# Side-chain requirements for a minibinder against a rhodanese-like domain

The target is a rhodanese-like domain-containing protein from *Vulcanococcus limneticus*, and the sequence used may be a single domain of it. The site consists of a largely hydrophobic helical face and the strands and loops beside it. The binder is a helical protein of 77 residues.

Target sequence: MTFLPGPDHQQRVEAARRQIRELDTSAIKILLAFGTQLIDLRDAAAFAAAHIPGARRVEREVLLAQAASLLPEPDASVVLVSASGATSAIASLALQNLGYTAVVSLRGGLRQWSGPLQGERAAAT

Starting binder: MSEEEKKELKKLLKKLSPEKGKLFEDFMSYVREHRPPGFVSLEEKIEIAEFFLAADPERLKIVLAFVKRRIEKLEKQ

The two are predicted to dock like this:
Amino acid sequence: MTFLPGPDHQQRVEAARRQIRELDTSAIKILLAFGTQLIDLRDAAAFAAAHIPGARRVEREVLLAQAASLLPEPDASVVLVSASGATSAIASLALQNLGYTAVVSLRGGLRQWSGPLQGERAAAT
Amino acid sequence: MSEEEKKELKKLLKKLSPEKGKLFEDFMSYVREHRPPGFVSLEEKIEIAEFFLAADPERLKIVLAFVKRRIEKLEKQ
Repeated sequence: MTFLPGPDHQQRVEAARRQIRELDTSAIKILLAFGTQLIDLRDAAAFAAAHIPGARRVEREVLLAQAASLLPEPDASVVLVSASGATSAIASLALQNLGYTAVVSLRGGLRQWSGPLQGERAAAT
Repeated sequence: MSEEEKKELKKLLKKLSPEKGKLFEDFMSYVREHRPPGFVSLEEKIEIAEFFLAADPERLKIVLAFVKRRIEKLEKQ
């Protein structure tokens, strides 16, 4: 199955998770209430269907290639989210390696998010 | 109902360990010192207290540091 992550991917996720900060829904809700920015790494279709209110959608490769432009302050607080938390964990480590000191990944991704959602399917329900 | 929320907040604060209670008081004092009155709603105080009750100390430290950093940036605007 071409969509399943390979063993190398799983090893990178696990290594990243040992080196990054992960927070669950309850913690991220607090960060968002105080205005912490949130970047959603999922594709456009997933984002349009349902996303955390206020999120910016930025592809992982774009975020990493344009980090200095998109996140001009290395100490700015930012939350990264993905579908399962795997991509956002790897991206969090990559940002830390670029010198970003205040990056957090949503543990379990949007699959485990129990807070508010916005989007075509969220708004319709 | 503001009175019902005040009652709920009091119940949650009584459940906090002494260490978490001090952290909550210190955090709320920090917010009052650096932001206008009402910056944190009563509903939000309840959510924060619930988080303090459930969170392990490491996770609590991370969240408090991130919030303080955000408040500092708001002060510069």

At the outset, binder Phe27, Phe39, Val40, Ile48, Val67 and Ile71 surround the target's Phe34. The binder's fourth helix also crosses target Leu23, Ala27, Ile30 and Leu31 and reaches the acidic Glu73 and Asp75. All structures and outcomes here come from computation rather than measurement. Each candidate is made from, and compared with, the baseline, meaning the best design so far. Substitutions always refer to the binder.

## The fourth helix and the target's helical face

The first candidate is V63L/L74H, in the fourth helix. Val63 rests on target Leu23, Ala27, Ile30 and Leu31, whereas Leu74 only grazes Phe34. The pair is predicted to reduce affinity greatly and is discarded. No reliable pose emerges. Leucine may overfill a snug site, but the histidine could also be responsible.

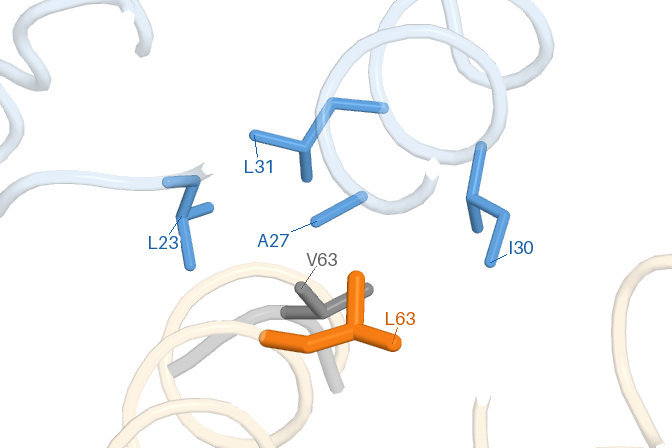
V63L beside target Leu23, Ala27, Ile30 and Leu31, with the old side chain in gray, the new one in orange and target residues in blue. These views use one predicted model apiece and draw its polar contacts as dashes; only those that persist from model to model count as bonds in the text.

R59E reverses the charge of a fourth-helix residue that lightly brushes target Glu22 and Leu23. The computed verdict is an improved binder, which becomes the baseline. Glu59 packs against target Leu23 and forms a salt bridge with Arg107, so charge complementarity is the likely benefit. Binder Glu47 also pairs with target Lys29.

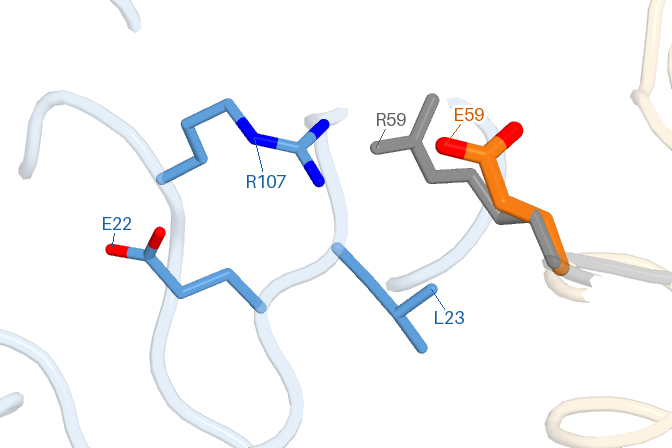
R59E with target Glu22, Leu23 and Arg107.

V67Y enlarges a side chain lying against target Phe34. It renders the binder far less potent in the prediction and is rejected. Tyr67 still touches Phe34, but binder Val63 loses target Ala27 and Ile30, and binder Arg69 loses its hydrogen bond to the target's Asp75 backbone. The ring probably wedges the helix away.

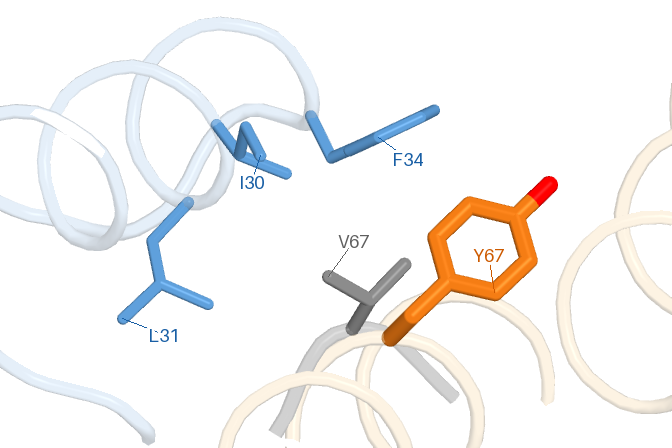
V67Y with target Ile30, Leu31 and Phe34.

## The first helix and the residues around target Phe34

K11E reverses a charge in the first helix, where Lys11 has no lasting contact with the target. With this substitution, the binder is expected to bind much as before, and the baseline stands. Glu11 likewise makes no stable contact, which probably explains the indifference.

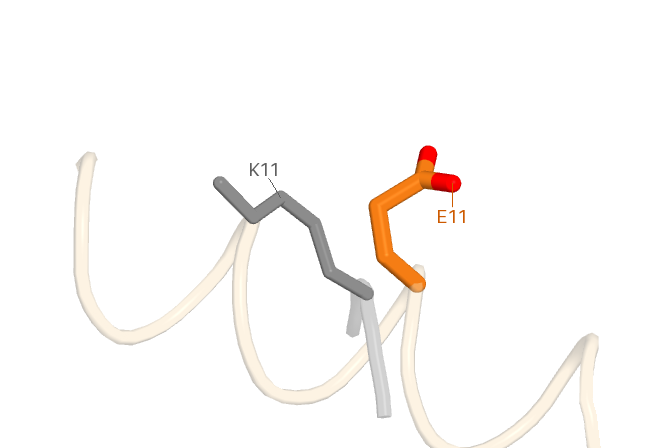
K11E, with no target residue near enough to be drawn.

F39M replaces a loop aromatic that packs against target Phe34. The change is predicted to be affinity-neutral and is not retained. Met39 loses the contact while binder Arg35 takes one up, suggesting that neighbours can compensate.

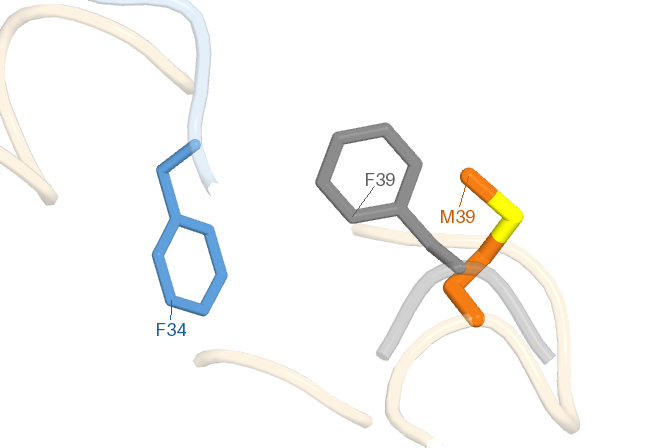
F39M with target Phe34.

I71M/K73Q alters the fourth helix, where Ile71 touches target Phe34 and Lys73 forms salt bridges with Glu73 and Asp75. The modelled result is an impaired binder, which is set aside. Met71 keeps its contact, but Gln73 offers only a hydrogen bond to the target's Asp75 backbone. Lost charge pairing is a plausible cause, although the methionine may contribute.

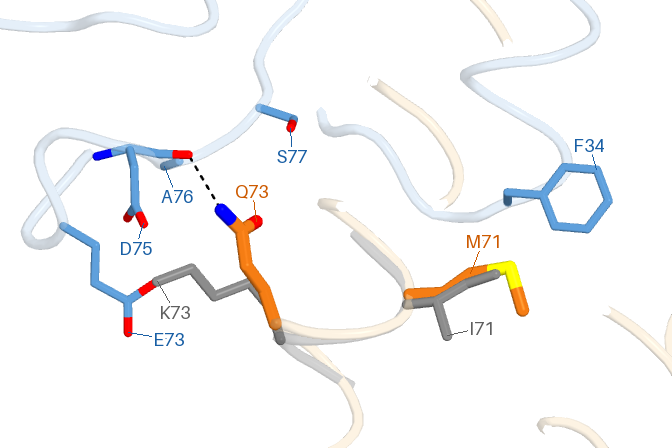
I71M/K73Q with target Phe34, Glu73 and Asp75.

V40L/R70Q changes loop residue Val40, which contacts target Phe34, and fourth-helix Arg70, which lies on Gly35 and Thr36 and hydrogen-bonds to the Gly35 backbone. Together they raise predicted potency and enter the baseline. Leu40 stays on target Phe34, and Gln70 preserves the hydrogen bond while leaving Thr36. Leucine may fill the space better, but these similar contacts do not settle the cause.

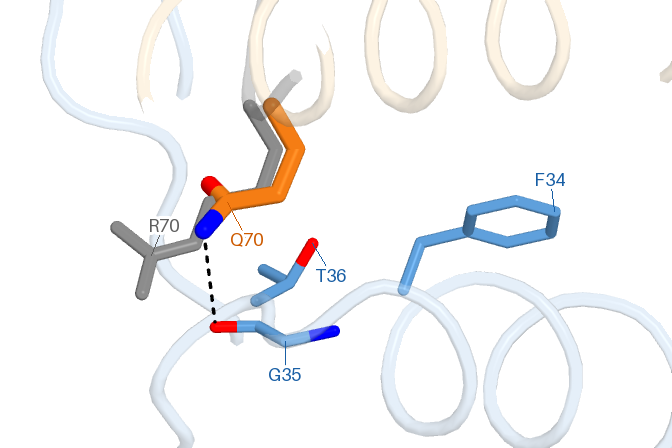
R70Q with target Phe34, Gly35 and Thr36.

## The third and fourth helices

In E44M/E47D/I62V, third-helix Glu44 skims target Ala33, Glu47 pairs with target Lys29, and fourth-helix Ile62 packs against target Arg21 and Leu23. With all three replaced, computed binding is about the same, so the baseline is kept. Met44 reaches target Phe34, Asp47 maintains the salt bridge, and the shorter Val62 largely withdraws. Gains and losses may cancel.

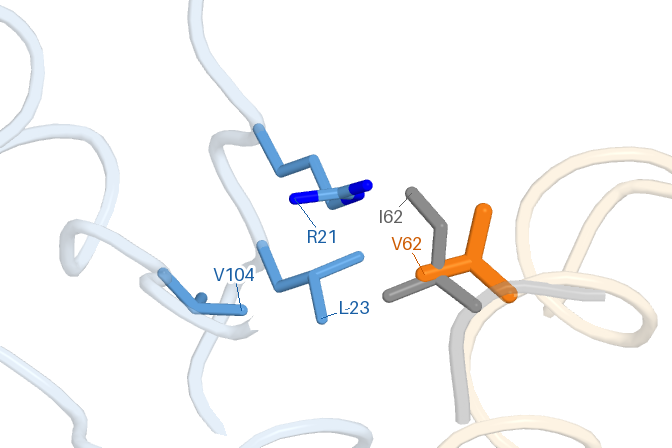
I62V with target Arg21, Leu23 and Val104.

A65T/V67S places two hydroxyl groups in the fourth helix, where Ala65 has no persistent target contact and Val67 meets target Phe34. This is a predicted affinity-enhancing change and is carried forward. Thr65 makes no regular contact, Ser67 still touches Phe34, and binder Gln70 gains a hydrogen bond to the target's Ser77 backbone. A small residue at 67 may let the helix settle, consistent with the tyrosine result, though neither substitution is tested alone.

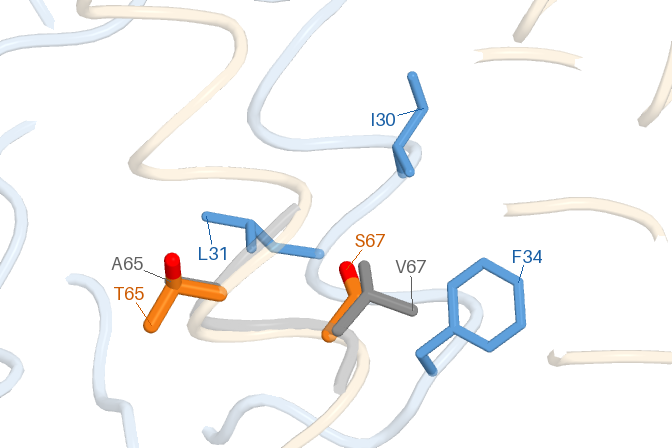
A65T/V67S with target Ile30, Leu31 and Phe34.

F39L/V63W/R69Y replaces Phe39, on target Phe34; Val63, on target Ala27 and Ile30; and Arg69, hydrogen-bonded to the target's Asp75 backbone. The prediction is a severely impaired binder, and the candidate is dropped. Leu39 scarcely reaches Phe34, and Tyr69 trades the hydrogen bond for packing. Trp63 adds contacts, including a hydrogen bond to the target's Ala27 backbone, yet the bridge from binder Glu47 to target Lys29 disappears. Crowding at 63 would fit both this and the earlier leucine result, but both involve other substitutions.

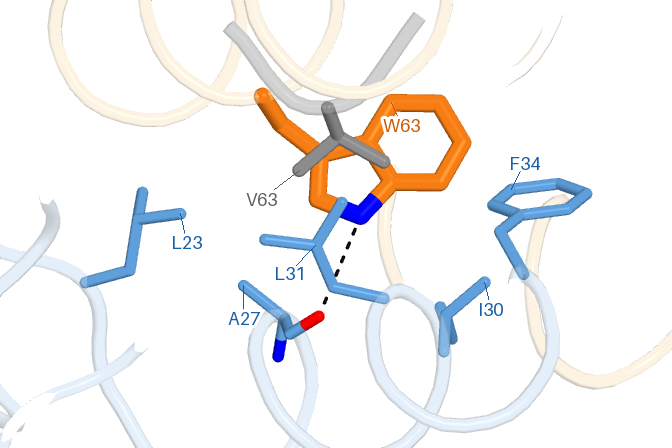
V63W with target Ala27, Ile30, Leu31 and Phe34.

## Binder position 66 and the target's strand edge

M1S/R35L/F66I changes Met1 at the terminus and Arg35 in a loop, neither in steady contact, along with Phe66, which lies across target Arg21, Ser77, Ala102 and Val104. The combination renders the binder more potent by prediction and becomes the baseline. Ser1 stays out of contact, and Ile66 exchanges the old partners for target Leu31. Binder Leu35, Gln70 and Leu74 now all pack on target Phe34. Fuller burial of that ring may explain the gain, which belongs to the set as a whole.

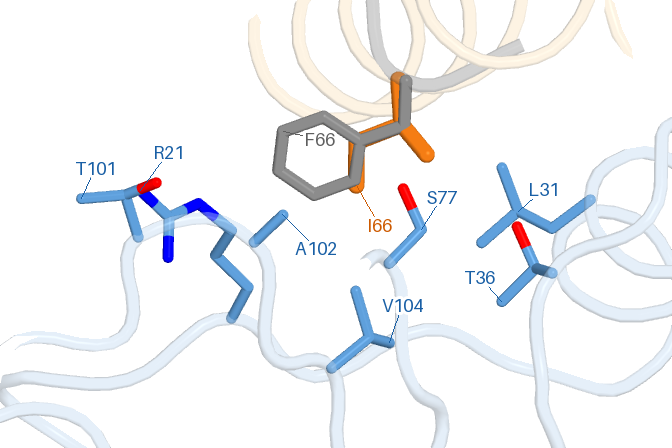
F66I with target Arg21, Leu31, Ser77, Ala102 and Val104.

L53N/I66R replaces third-helix Leu53, which has no stable target contact, and Ile66, which rests on target Leu31. With these substitutions, the binder is predicted to bind more loosely, and they are rejected. The pose changes, and neither new residue holds a contact. Arginine may suit a hydrophobic patch near target Arg21 poorly, while asparagine could disturb the binder's own helix.

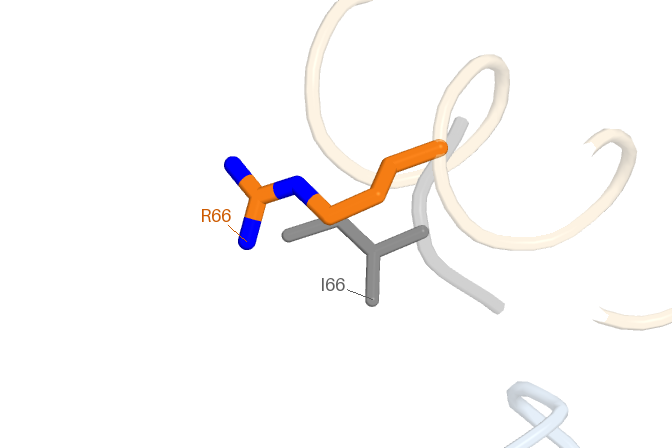
I66R, with the old binder superposed on the new pose and no target residue near enough to be drawn.

V31L/I66Y enlarges second-helix Val31, on target Phe34, and Ile66, on target Leu31. The pair is modelled as affinity-neutral, leaving the baseline in place. Binder Leu31 keeps its contact, while Tyr66 hydrogen-bonds to target Arg21 and covers Ser77, Ala102 and Val104. Binder Gln70 and Leu74 leave target Phe34, so one set of contacts apparently substitutes for another.

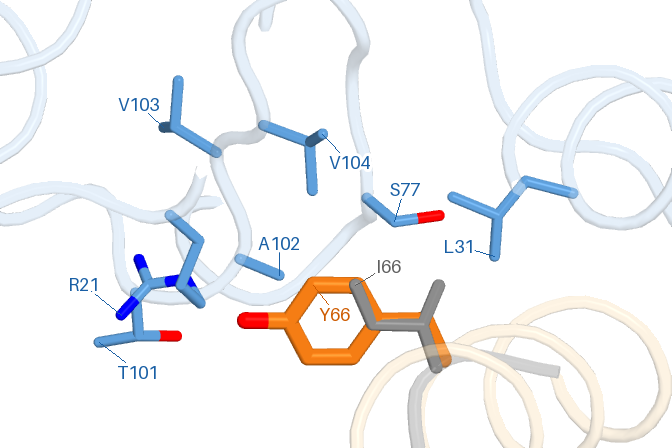
I66Y with target Arg21, Leu31, Ser77, Ala102 and Val104.

## The end of the fourth helix

Q70N shortens a residue that touches target Phe34 and Ser77 and hydrogen-bonds to the Gly35 backbone. The computed verdict is an equivalent binder, and glutamine stays. Asn70 still meets Phe34 and bonds instead to target Thr36 and Ser77, suggesting that either amide can find polar partners here.

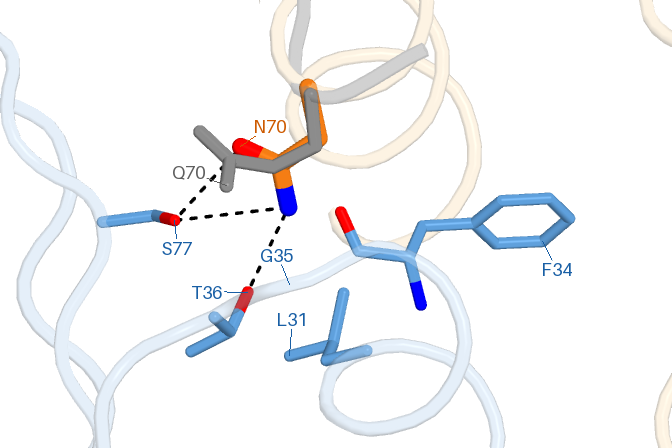
Q70N with target Phe34, Gly35, Thr36 and Ser77.

E43K/K61D/I71T reverses two charges without steady target contacts, in the third and fourth helices, and shrinks Ile71, which packs on target Phe34. Predicted potency is essentially unchanged, as is the baseline. Lys43 and Asp61 remain out of contact. Thr71 only brushes Phe34 and binder Leu35 loses it, while binder Gln70 gains a hydrogen bond to its backbone, perhaps in compensation.

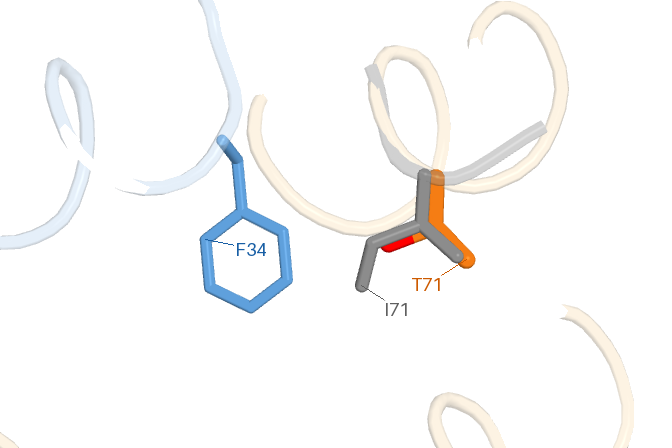
I71T with target Phe34.

E44V/I71F replaces Glu44, marginally in touch with target Ala33, and Ile71, against target Phe34. With both in place, the binder is expected to bind far more loosely, and the candidate is discarded. Val44 has no lasting contact. Phe71 meets Phe34, but binder Ser67, Gln70 and Leu74 all lose it. The larger ring probably displaces its neighbours, although an effect of the valine cannot be excluded.

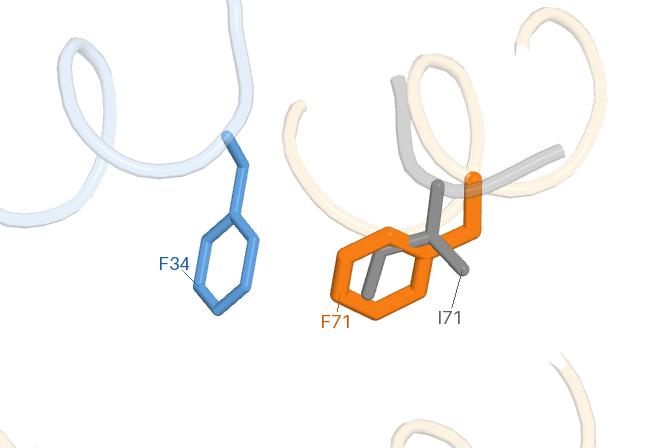
I71F with target Phe34.

## The resulting interface

The best design carries M1S/R35L/V40L/R59E/A65T/F66I/V67S/R70Q. It is predicted to bind far better than the starting design, with a confidently modelled interface.

Final binder: SSEEEKKELKKLLKKLSPEKGKLFEDFMSYVREHLPPGFLSLEEKIEIAEFFLAADPEELKIVLTISKRQIEKLEKQ

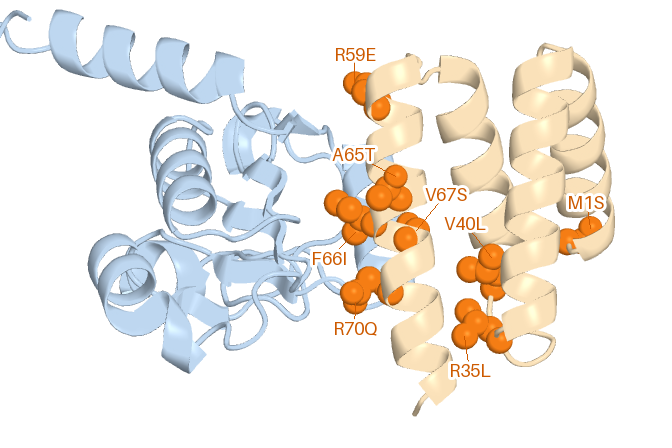
The final complex, with the target in pale blue, the binder in pale orange and side chains that differ from the start as orange spheres.

The predictions favor a binder that encloses target Phe34 with many cooperating side chains: hydrophobic residues at binder positions 27, 31, 35, 39, 40, 71 and 74, a small residue at 67, and an amide at 70 that can hydrogen-bond to the adjoining loops. Binder Ile48, Phe51 and a compact Val63 cover the target's helical face around Ala27 and Ile30, while position 66 accommodates isoleucine or an aromatic ring.

At the rim, they favor complementary charges: acids at binder 59 and 47 for target Arg107 and Lys29, and lysine at binder 73 for target Glu73 and Asp75. Of these, only the acid at 59 is tested alone.

The clearest thing to avoid is a large ring at binder 67. Added bulk at 63 or 71, arginine at 66 and loss of the charge at 73 also accompany weaker predicted binding, though always alongside other substitutions. Extra contacts from one large side chain appear to be of little value when they cost its neighbours their hold on the target.